Client: The target is a VOC domain-containing protein from Actinomycetes.

Target sequence: MTTSAMPPDVSGFGRVTQIAWVTDDLDATEAMLSAVFGVKKWTRIPDVHFGPETCTYRGAPADFTATIALSYLDDMQLELILPVSGTSIYTEFLERNSAGLHHVCVEPPDLDVALDHATSQGMEVVQDGVMPGGMRFAYLSAPAAALPYMELVFVPPEIRAFYDYIKNEQA

Starting minibinder: SEEEKVRTLRRMLRRYKRLMESGRADDEETREEIKYLKRELMKHFAEWIFNDSSVDEEERDLLEEFIEELRRYR

The predicted pose of the binder on its target:
């Protein structure tokens, strides 16, 4: 075996379900991506707090706030992240880049198994947490490779219902 | 106030349920009202699932009821 002790789940990340951008101008970015992708509606969740009790930023308790905007192109979720306050991998991104493509997201069937596999392959969890509704997320980077961040998530049924609503608003 | 917020949610959910049960979504004005109520209820729901500090126990119960109704008509 060249990679994993569990061959059937080696590719068990699943499909990319989200493409995400970080921006310092949410109105402008929404307008641009609407024109490019032809999406009609963005749903904003303002001032989402990623707090120290359940979220981590580079090994330390997190304390940052961002506004999230979501839309859909068919089954692909489009996410825009506007940092509002505090330090995060999103503010790091804007310090080094203009607004742009930040990560892709997958929803593995077993988040803990996927995280163990990814870290065994040399990826590093750089930001992670649990939101009040029970969504778990983890951002991975590969320090030795020029890869975008990859996000692994677990989406509980209540958040799935919210996402399905957003997706249906495009129809 | 918190009491006003709960009263507003209860009123919106009651109206939403009435419209969905009537089966009268053929009328454009009814469809627009249903869209409006779903959007407003979903804003409160999003606040709860992403920012827990914004809801109390009764508000949470109403929002859970809303999601049950939403799933019934999918």
């Amino acid at each position: 075996m060249t990679t994993s002790a569990m061959p059937p789940d080696v590719s068990g990340f699943g499909r990319v379900t989200q493409i995400a951008w970080v921006t310092d101008d949410l109105d402008a970015t929404e307008a641009m991506l609407s024109a490019v992708f032809g999406v009609k509606k963005w749903t904003r969740i303002p001032d989402v707090h990623f707090g120290p009790e359940t979220c981590t930023y580079r090994g330390a308790p997190a304390d940052f706030t961002a506004t999230i905007a979501l839309s859909y192109l068919d089954d692909m979720q489009l996410e825009l992240i506007l940092p509002v306050s505090g330090t995060s991998i999103y503010t790091e991104f804007l310090e080094r880049n203009s607004a742009g493509l930040h990560h892709v997201c997958v929803e593995p069937p077993d988040l803990d198994v996927a995280l163990d596999h990814a870290t065994s392959q040399g990826m590093e969890v750089v930001q992670d947490g649990v939101m009040p509704g029970g969504m778990r997320f983890a951002y991975l980077s590969a320090p030795a490779a020029a890869l975008p961040y990859m996000e692994l998530v677990f989406v509980p049924p209540e958040i799935r219902a919210f996402y399905d609503y957003i997706k249906n608003e495009q129809a | 106030s918190e009491e006003e917020k709960v009263r507003t949610l209860r009123r919106m959910l009651r109206r939403y349920k009435r419209l969905m049960e009537s089966g009268r979504a053929d009328d454009e004005e009814t469809r627009e009202e249903i869209k409006y109520l779903k959007r407003e209820l979903m804003k409160h729901f999003a606040e709860w699932i992403f920012n827990d500090s914004s809801v109390d126990e009764e508000e949470r119960d109403l929002l859970e009821e809303f999601i049950e109704e939403l799933r019934r008509y999918r």

Consultant: Every structure and every verdict here comes from computation, with no affinity measured.

Client: The first step is I49Y/N51I/R71V. What do the original residues touch?

Consultant: Binder I49, in helix 2, lies against target G133, I159 and F162, with a backbone hydrogen bond to G133. N51, in the following loop, touches target V48 and hydrogen-bonds to the backbone of D47 and H49. R71, in helix 3, bonds to the backbone of target P157. Predicted affinity is lower, and the variant has no reliable placement. Losing the polar links may matter, but the swaps can't be judged separately.

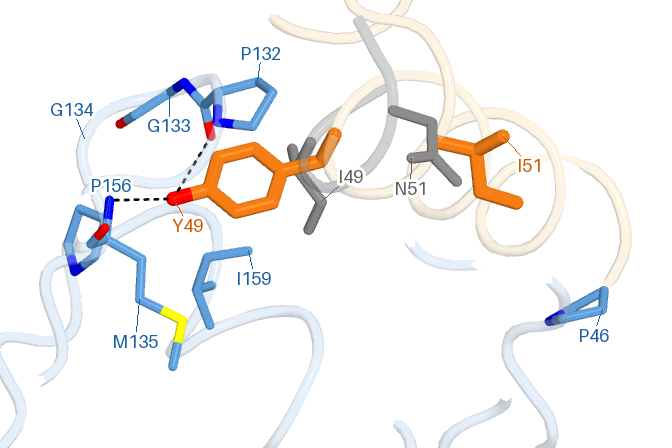
I49Y and N51I near target P46, P132, G133 and I159, with old side chains gray, new ones orange and target residues blue. Throughout, dashed lines are the polar contacts of just the one model drawn; the text counts only contacts that most of the models share.

Client: What about A46R alone?

Consultant: Binder A46, in helix 2, rests on target F162. With arginine, predicted affinity is lower. The F162 contact survives and binder N51 gains a bond to the target's P46 backbone, but binder F50 leaves target V48. A long, charged side chain probably disturbs the fit on this hydrophobic patch.

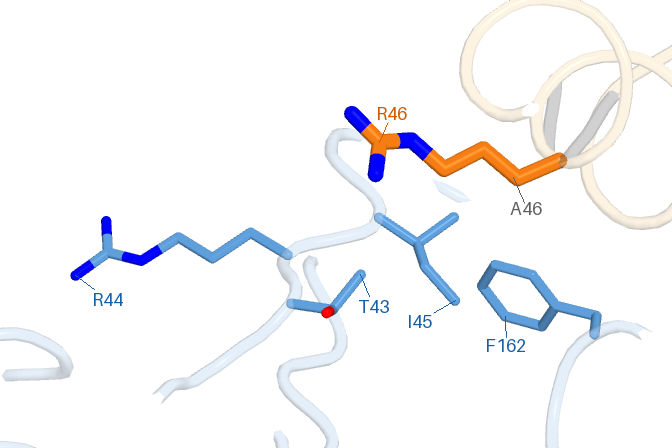
A46R beside target I45 and F162.

Client: And A46L/N51Q/R71D?

Consultant: This alters the binder's small contact with target F162 and its links to the D47, H49 and P157 backbone. The trio gives lower predicted affinity and an uncertain docking. Leucine may crowd F162, and aspartate can't donate arginine's hydrogen bond, but neither is tested alone.

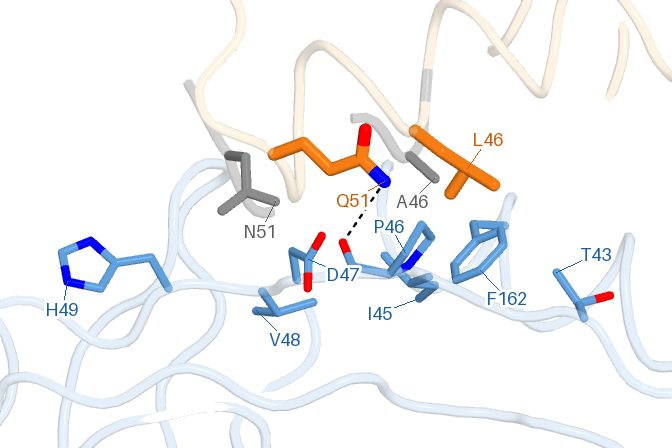
N51Q and A46L near target D47, V48, H49 and F162.

Client: How does T30V/K38V/N51I fare?

Consultant: In binder helix 2, T30 has no regular partner and K38 only grazes target Y165, while N51 holds the target loop around D47. Predicted affinity comes out lower, with no dependable structure. Isoleucine gives up asparagine's side-chain hydrogen bonding, though the valines, which favor helices poorly, could also contribute.

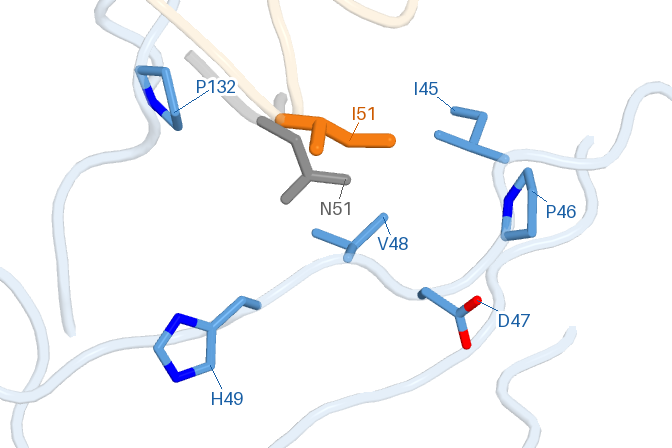
N51I beside target D47, V48 and H49.

Client: What does K38R/R71I do?

Consultant: Binder K38 brushes target Y165, and R71 leans on P157 and bonds to its backbone. The pair leaves predicted affinity lower. No convincing complex emerges, so the contacts can't say why.

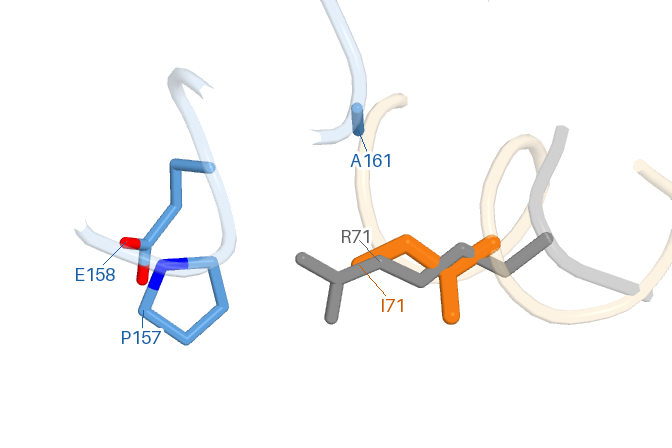
R71I near target P157, E158 and A161.

Client: Then M42Q/F45Y/A46R?

Consultant: All three binder residues line helix 2 and meet target F162; M42 also reaches Y165, and F45 reaches E158. Predicted affinity is lower, and the binder's position is unresolved. Each swap adds polarity around an aromatic ring, which plausibly hurts, though A46R was already unfavorable alone.

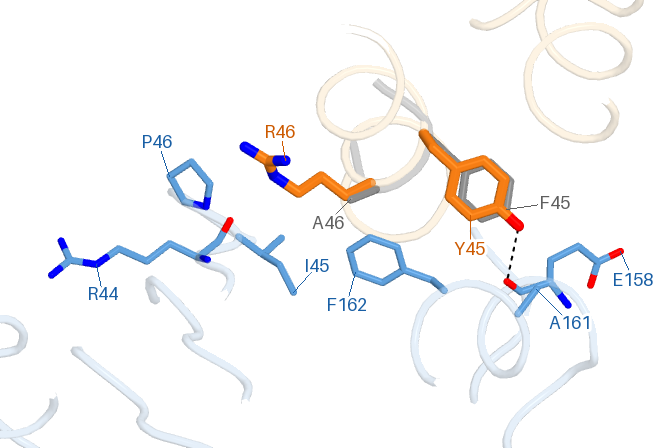
F45Y and A46R near target I45, E158 and F162.

Client: What happens with N51D/R71M?

Consultant: Binder N51 bonds to the backbone at target D47 and H49, and R71 at P157. Here predicted affinity is much lower, without a trustworthy arrangement. Neither new side chain donates hydrogen bonds, and aspartate might be repelled by target D47.

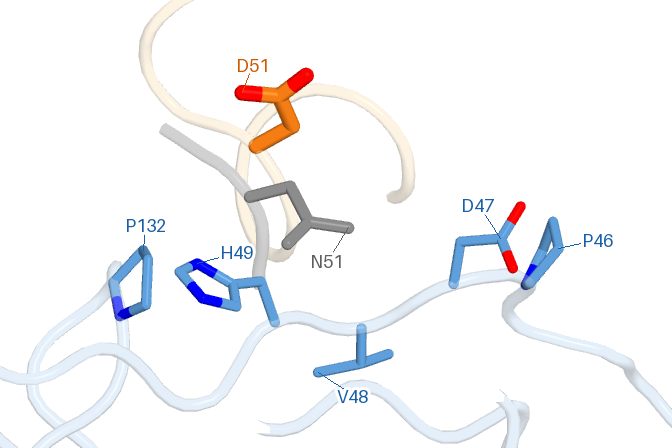
N51D beside target D47, V48 and H49.

Client: And F45R/D52F?

Consultant: Binder F45 sits against target E158 and F162, while D52, in the loop, skims P132. Predicted affinity is far lower, and no binding mode is clear. Arginine could in principle pair with E158, but I suspect that losing the ring against F162 costs more. D52F may share the blame.

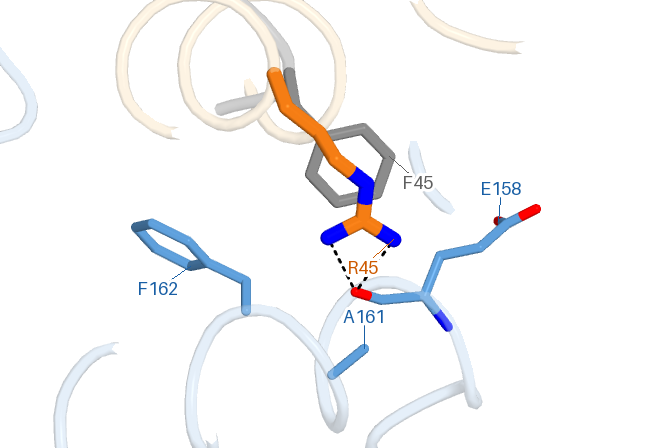
F45R near target E158, A161 and F162.

Client: How about I49L/L70Y?

Consultant: Binder I49 meets target G133, I159 and F162; L70, in helix 3, has no lasting target contact. Predicted affinity is higher, so both swaps enter the parent sequence. L49 keeps the G133 backbone bond and the I159 contact, trading F162 for E158. Y70 now reaches target Y165. That added aromatic contact may extend the interface, and leucine suits a helix, but their shares are unknown.

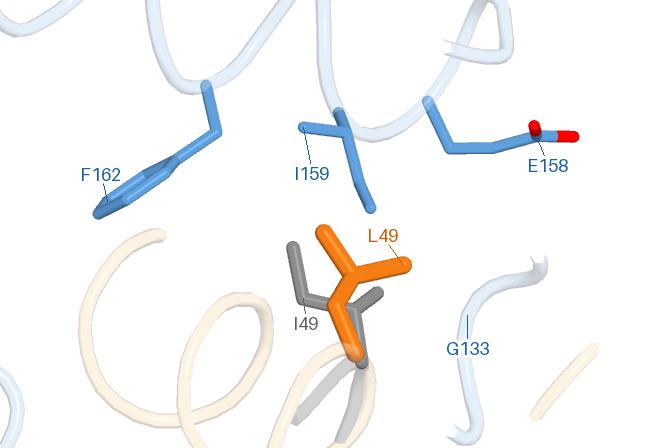
I49L among target G133, E158, I159 and F162.

Client: From there, N51V/S53I/Y70M?

Consultant: In the parent sequence, N51 bonds to the backbone of target P46, D47 and H49, its loop neighbor S53 has no consistent partner, and Y70 touches Y165. The result is lower predicted affinity. I53 reaches target P132 and M70 still meets Y165, but V51 only skims its surroundings. Binder L49 also stops nestling against G133, and binder R74 loses a salt bridge with target D164. Those losses probably outweigh the gain.

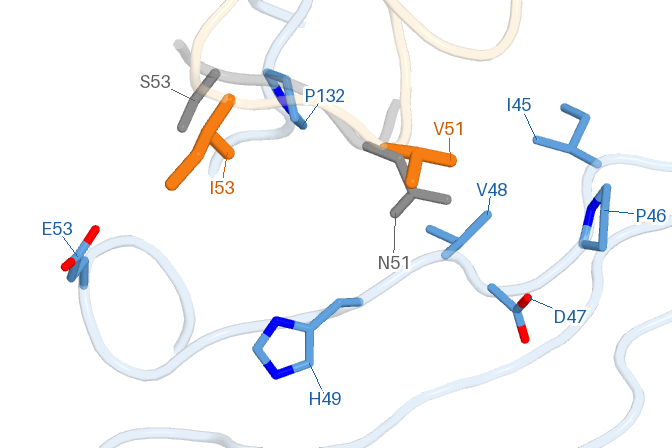
N51V and S53I near target D47, V48, H49 and P132.

Client: What about R71V by itself?

Consultant: By now binder R71 makes only glancing contact with target P157. Valine makes predicted affinity higher and joins the parent sequence. It merely brushes target A161, so contacts explain little; perhaps a long, flexible charge was no longer useful there. The swap was also in the first step, showing how a group's result can mislead about one member.

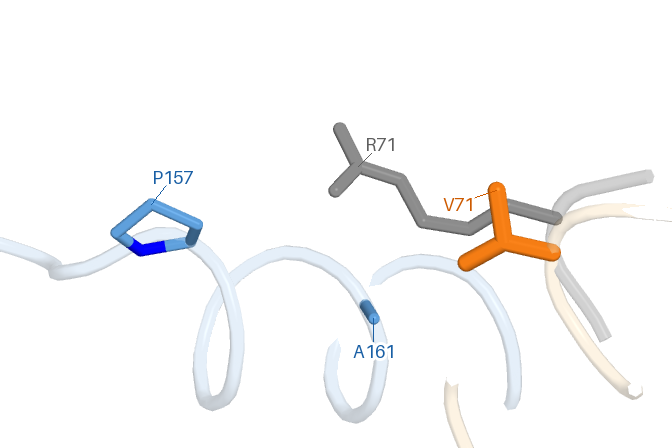
R71V near target P157 and A161.

Client: And F50L/Y70D?

Consultant: Binder F50, in helix 2, nestles among target I45, V48, M135, I159 and F162. Y70 touches Y165 and hydrogen-bonds to target N168. Predicted affinity is much lower, with no credible placement. Leucine may fill the hydrophobic hollow poorly, while aspartate replaces a ring with a charge near the target's acidic D164.

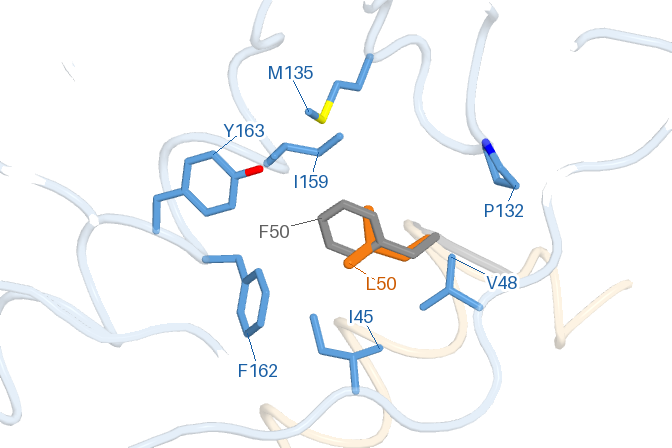
F50L among target I45, V48, M135, I159 and F162.

Client: What comes of L49Y/F50M/N51I?

Consultant: Binder L49 touches target G133, E158 and I159, F50 occupies that hollow, and N51 bonds to the D47 and H49 backbone. Together the swaps give higher predicted affinity, and all three pass into the parent sequence. Y49 lies against G133 and E158. M50 takes over the G133 backbone bond and touches I159 and F162, while I51 covers target I45 and V48. Elsewhere, binder F45 reaches I159, I67 reaches E158, and R60 bonds to the P132 backbone.

The interface seems to resettle, with I51 covering hydrophobic surface that F50 used to. That could explain why N51I is tolerated now, though it appeared in two unfavorable steps that kept F50.

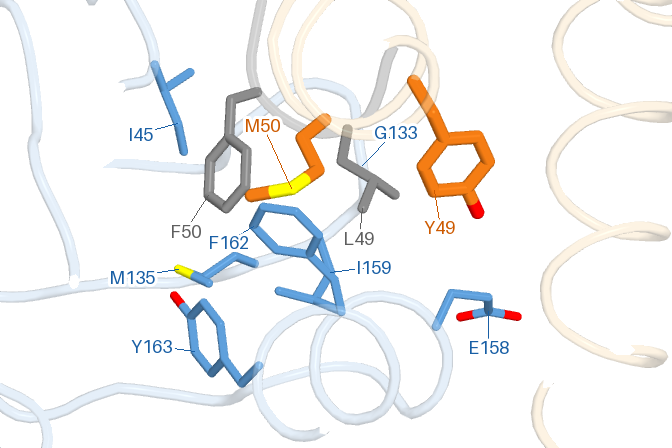
F50M and L49Y near target G133, E158, I159 and F162.

Client: Then F45N/I51M/I67V?

Consultant: Binder F45 contacts target E158, I159 and F162; I51 covers I45 and V48; and I67, in helix 3, meets E158 and A161. Predicted affinity is far lower, and the docking becomes uncertain. Asparagine and valine both shrink the nonpolar surface facing the target helix, a likely cost, though no swap is isolated.

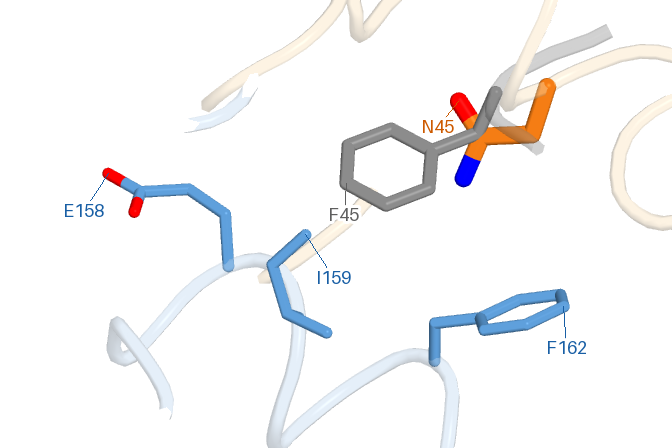
F45N near target E158, I159 and F162, with the variant laid onto the earlier design's pose.

Client: What does M42L do?

Consultant: Binder M42 lies against the rings of target F162 and Y165. This one swap makes predicted affinity much lower and leaves no reliable complex. Leucine is hydrophobic too, so shape probably matters: methionine is longer, unbranched and flexible, and its sulfur interacts well with aromatic rings.

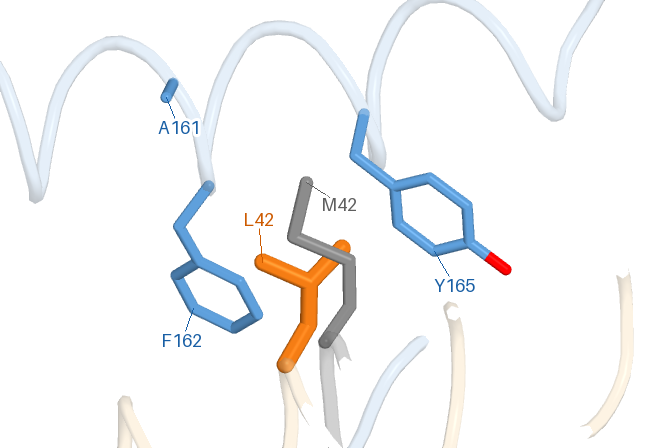
M42L beside target F162 and Y165.

Client: And A46M/Y70I?

Consultant: Binder A46 now touches target I45 as well as F162, and Y70 rests on Y165. Predicted affinity ends up far lower, with the placement in doubt. Crowding at 46 would fit every larger residue tried there, but losing the ring at 70 could also count.

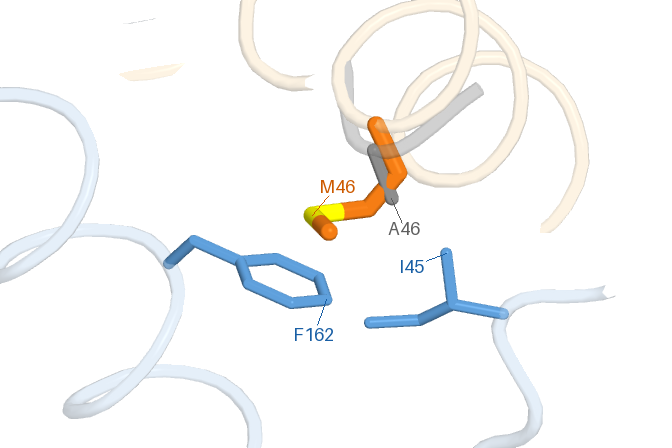
A46M beside target I45 and F162.

Client: How does Y49T/S53L turn out?

Consultant: Binder Y49 lies against target G133 and E158, and S53 touches P132. The predicted affinity is much lower. T49 meets G133 and I159 but not E158, and takes the G133 backbone bond from binder M50, which gains target I45. L53 makes no sustained contact, and binder R60 loses its P132 bond. The hold on that target loop appears to loosen, through either swap or both.

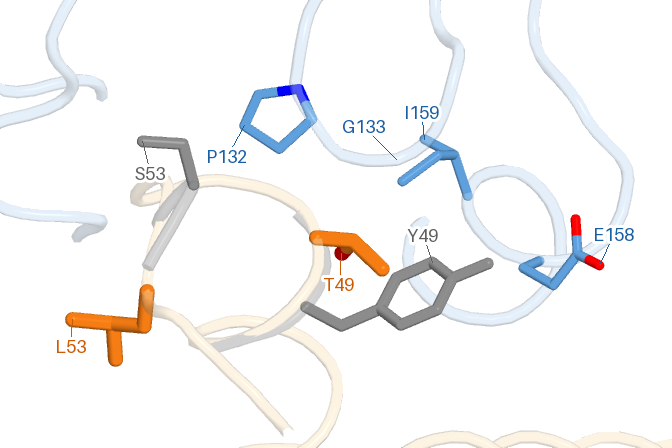
Y49T and S53L near target P132, G133, E158 and I159.

Client: Which design is best overall?

Consultant: The one carrying I49Y/F50M/N51I/L70Y/R71V. Its predicted affinity is far higher than the starting design's, and its interface is modelled with confidence.

Final sequence: SEEEKVRTLRRMLRRYKRLMESGRADDEETREEIKYLKRELMKHFAEWYMIDSSVDEEERDLLEEFIEEYVRYR

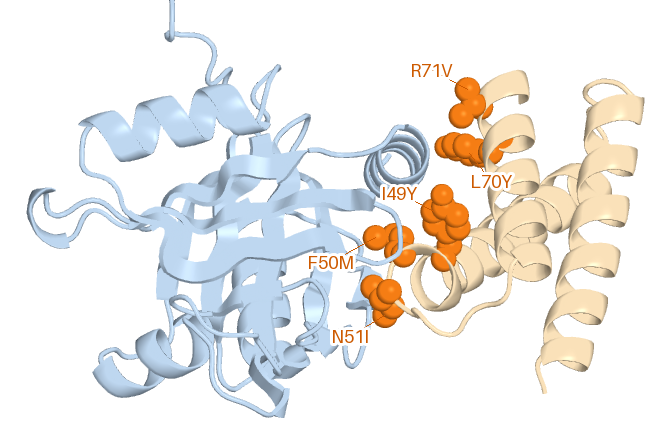
The whole final complex, with the target pale blue, the binder pale orange and side chains that differ from the start as orange spheres.

Client: What does this target want from a binder?

Consultant: The predictions favor nonpolar coverage of the target's I159, F162 and Y165. On the binder, that means flexible methionine at 42, an aromatic ring at 45 and small alanine at 46. Y49, M50 and I51 are favored as a set, spanning target G133, E158 and the I45 and V48 patch. In helix 3, they favor isoleucine at 67, tyrosine at 70 against Y165, and valine over arginine at 71. Polar links complete the modelled interface: binder M50 to the G133 backbone, R60 to the P132 backbone, and R74 to D164.

They disfavor leucine at 42 and arginine at 46. With less certainty, because the swaps came in groups, they argue against other bulk at 46, polar replacements at 45, threonine at 49, losing the ring at 70, and replacing N51 while F50 remains.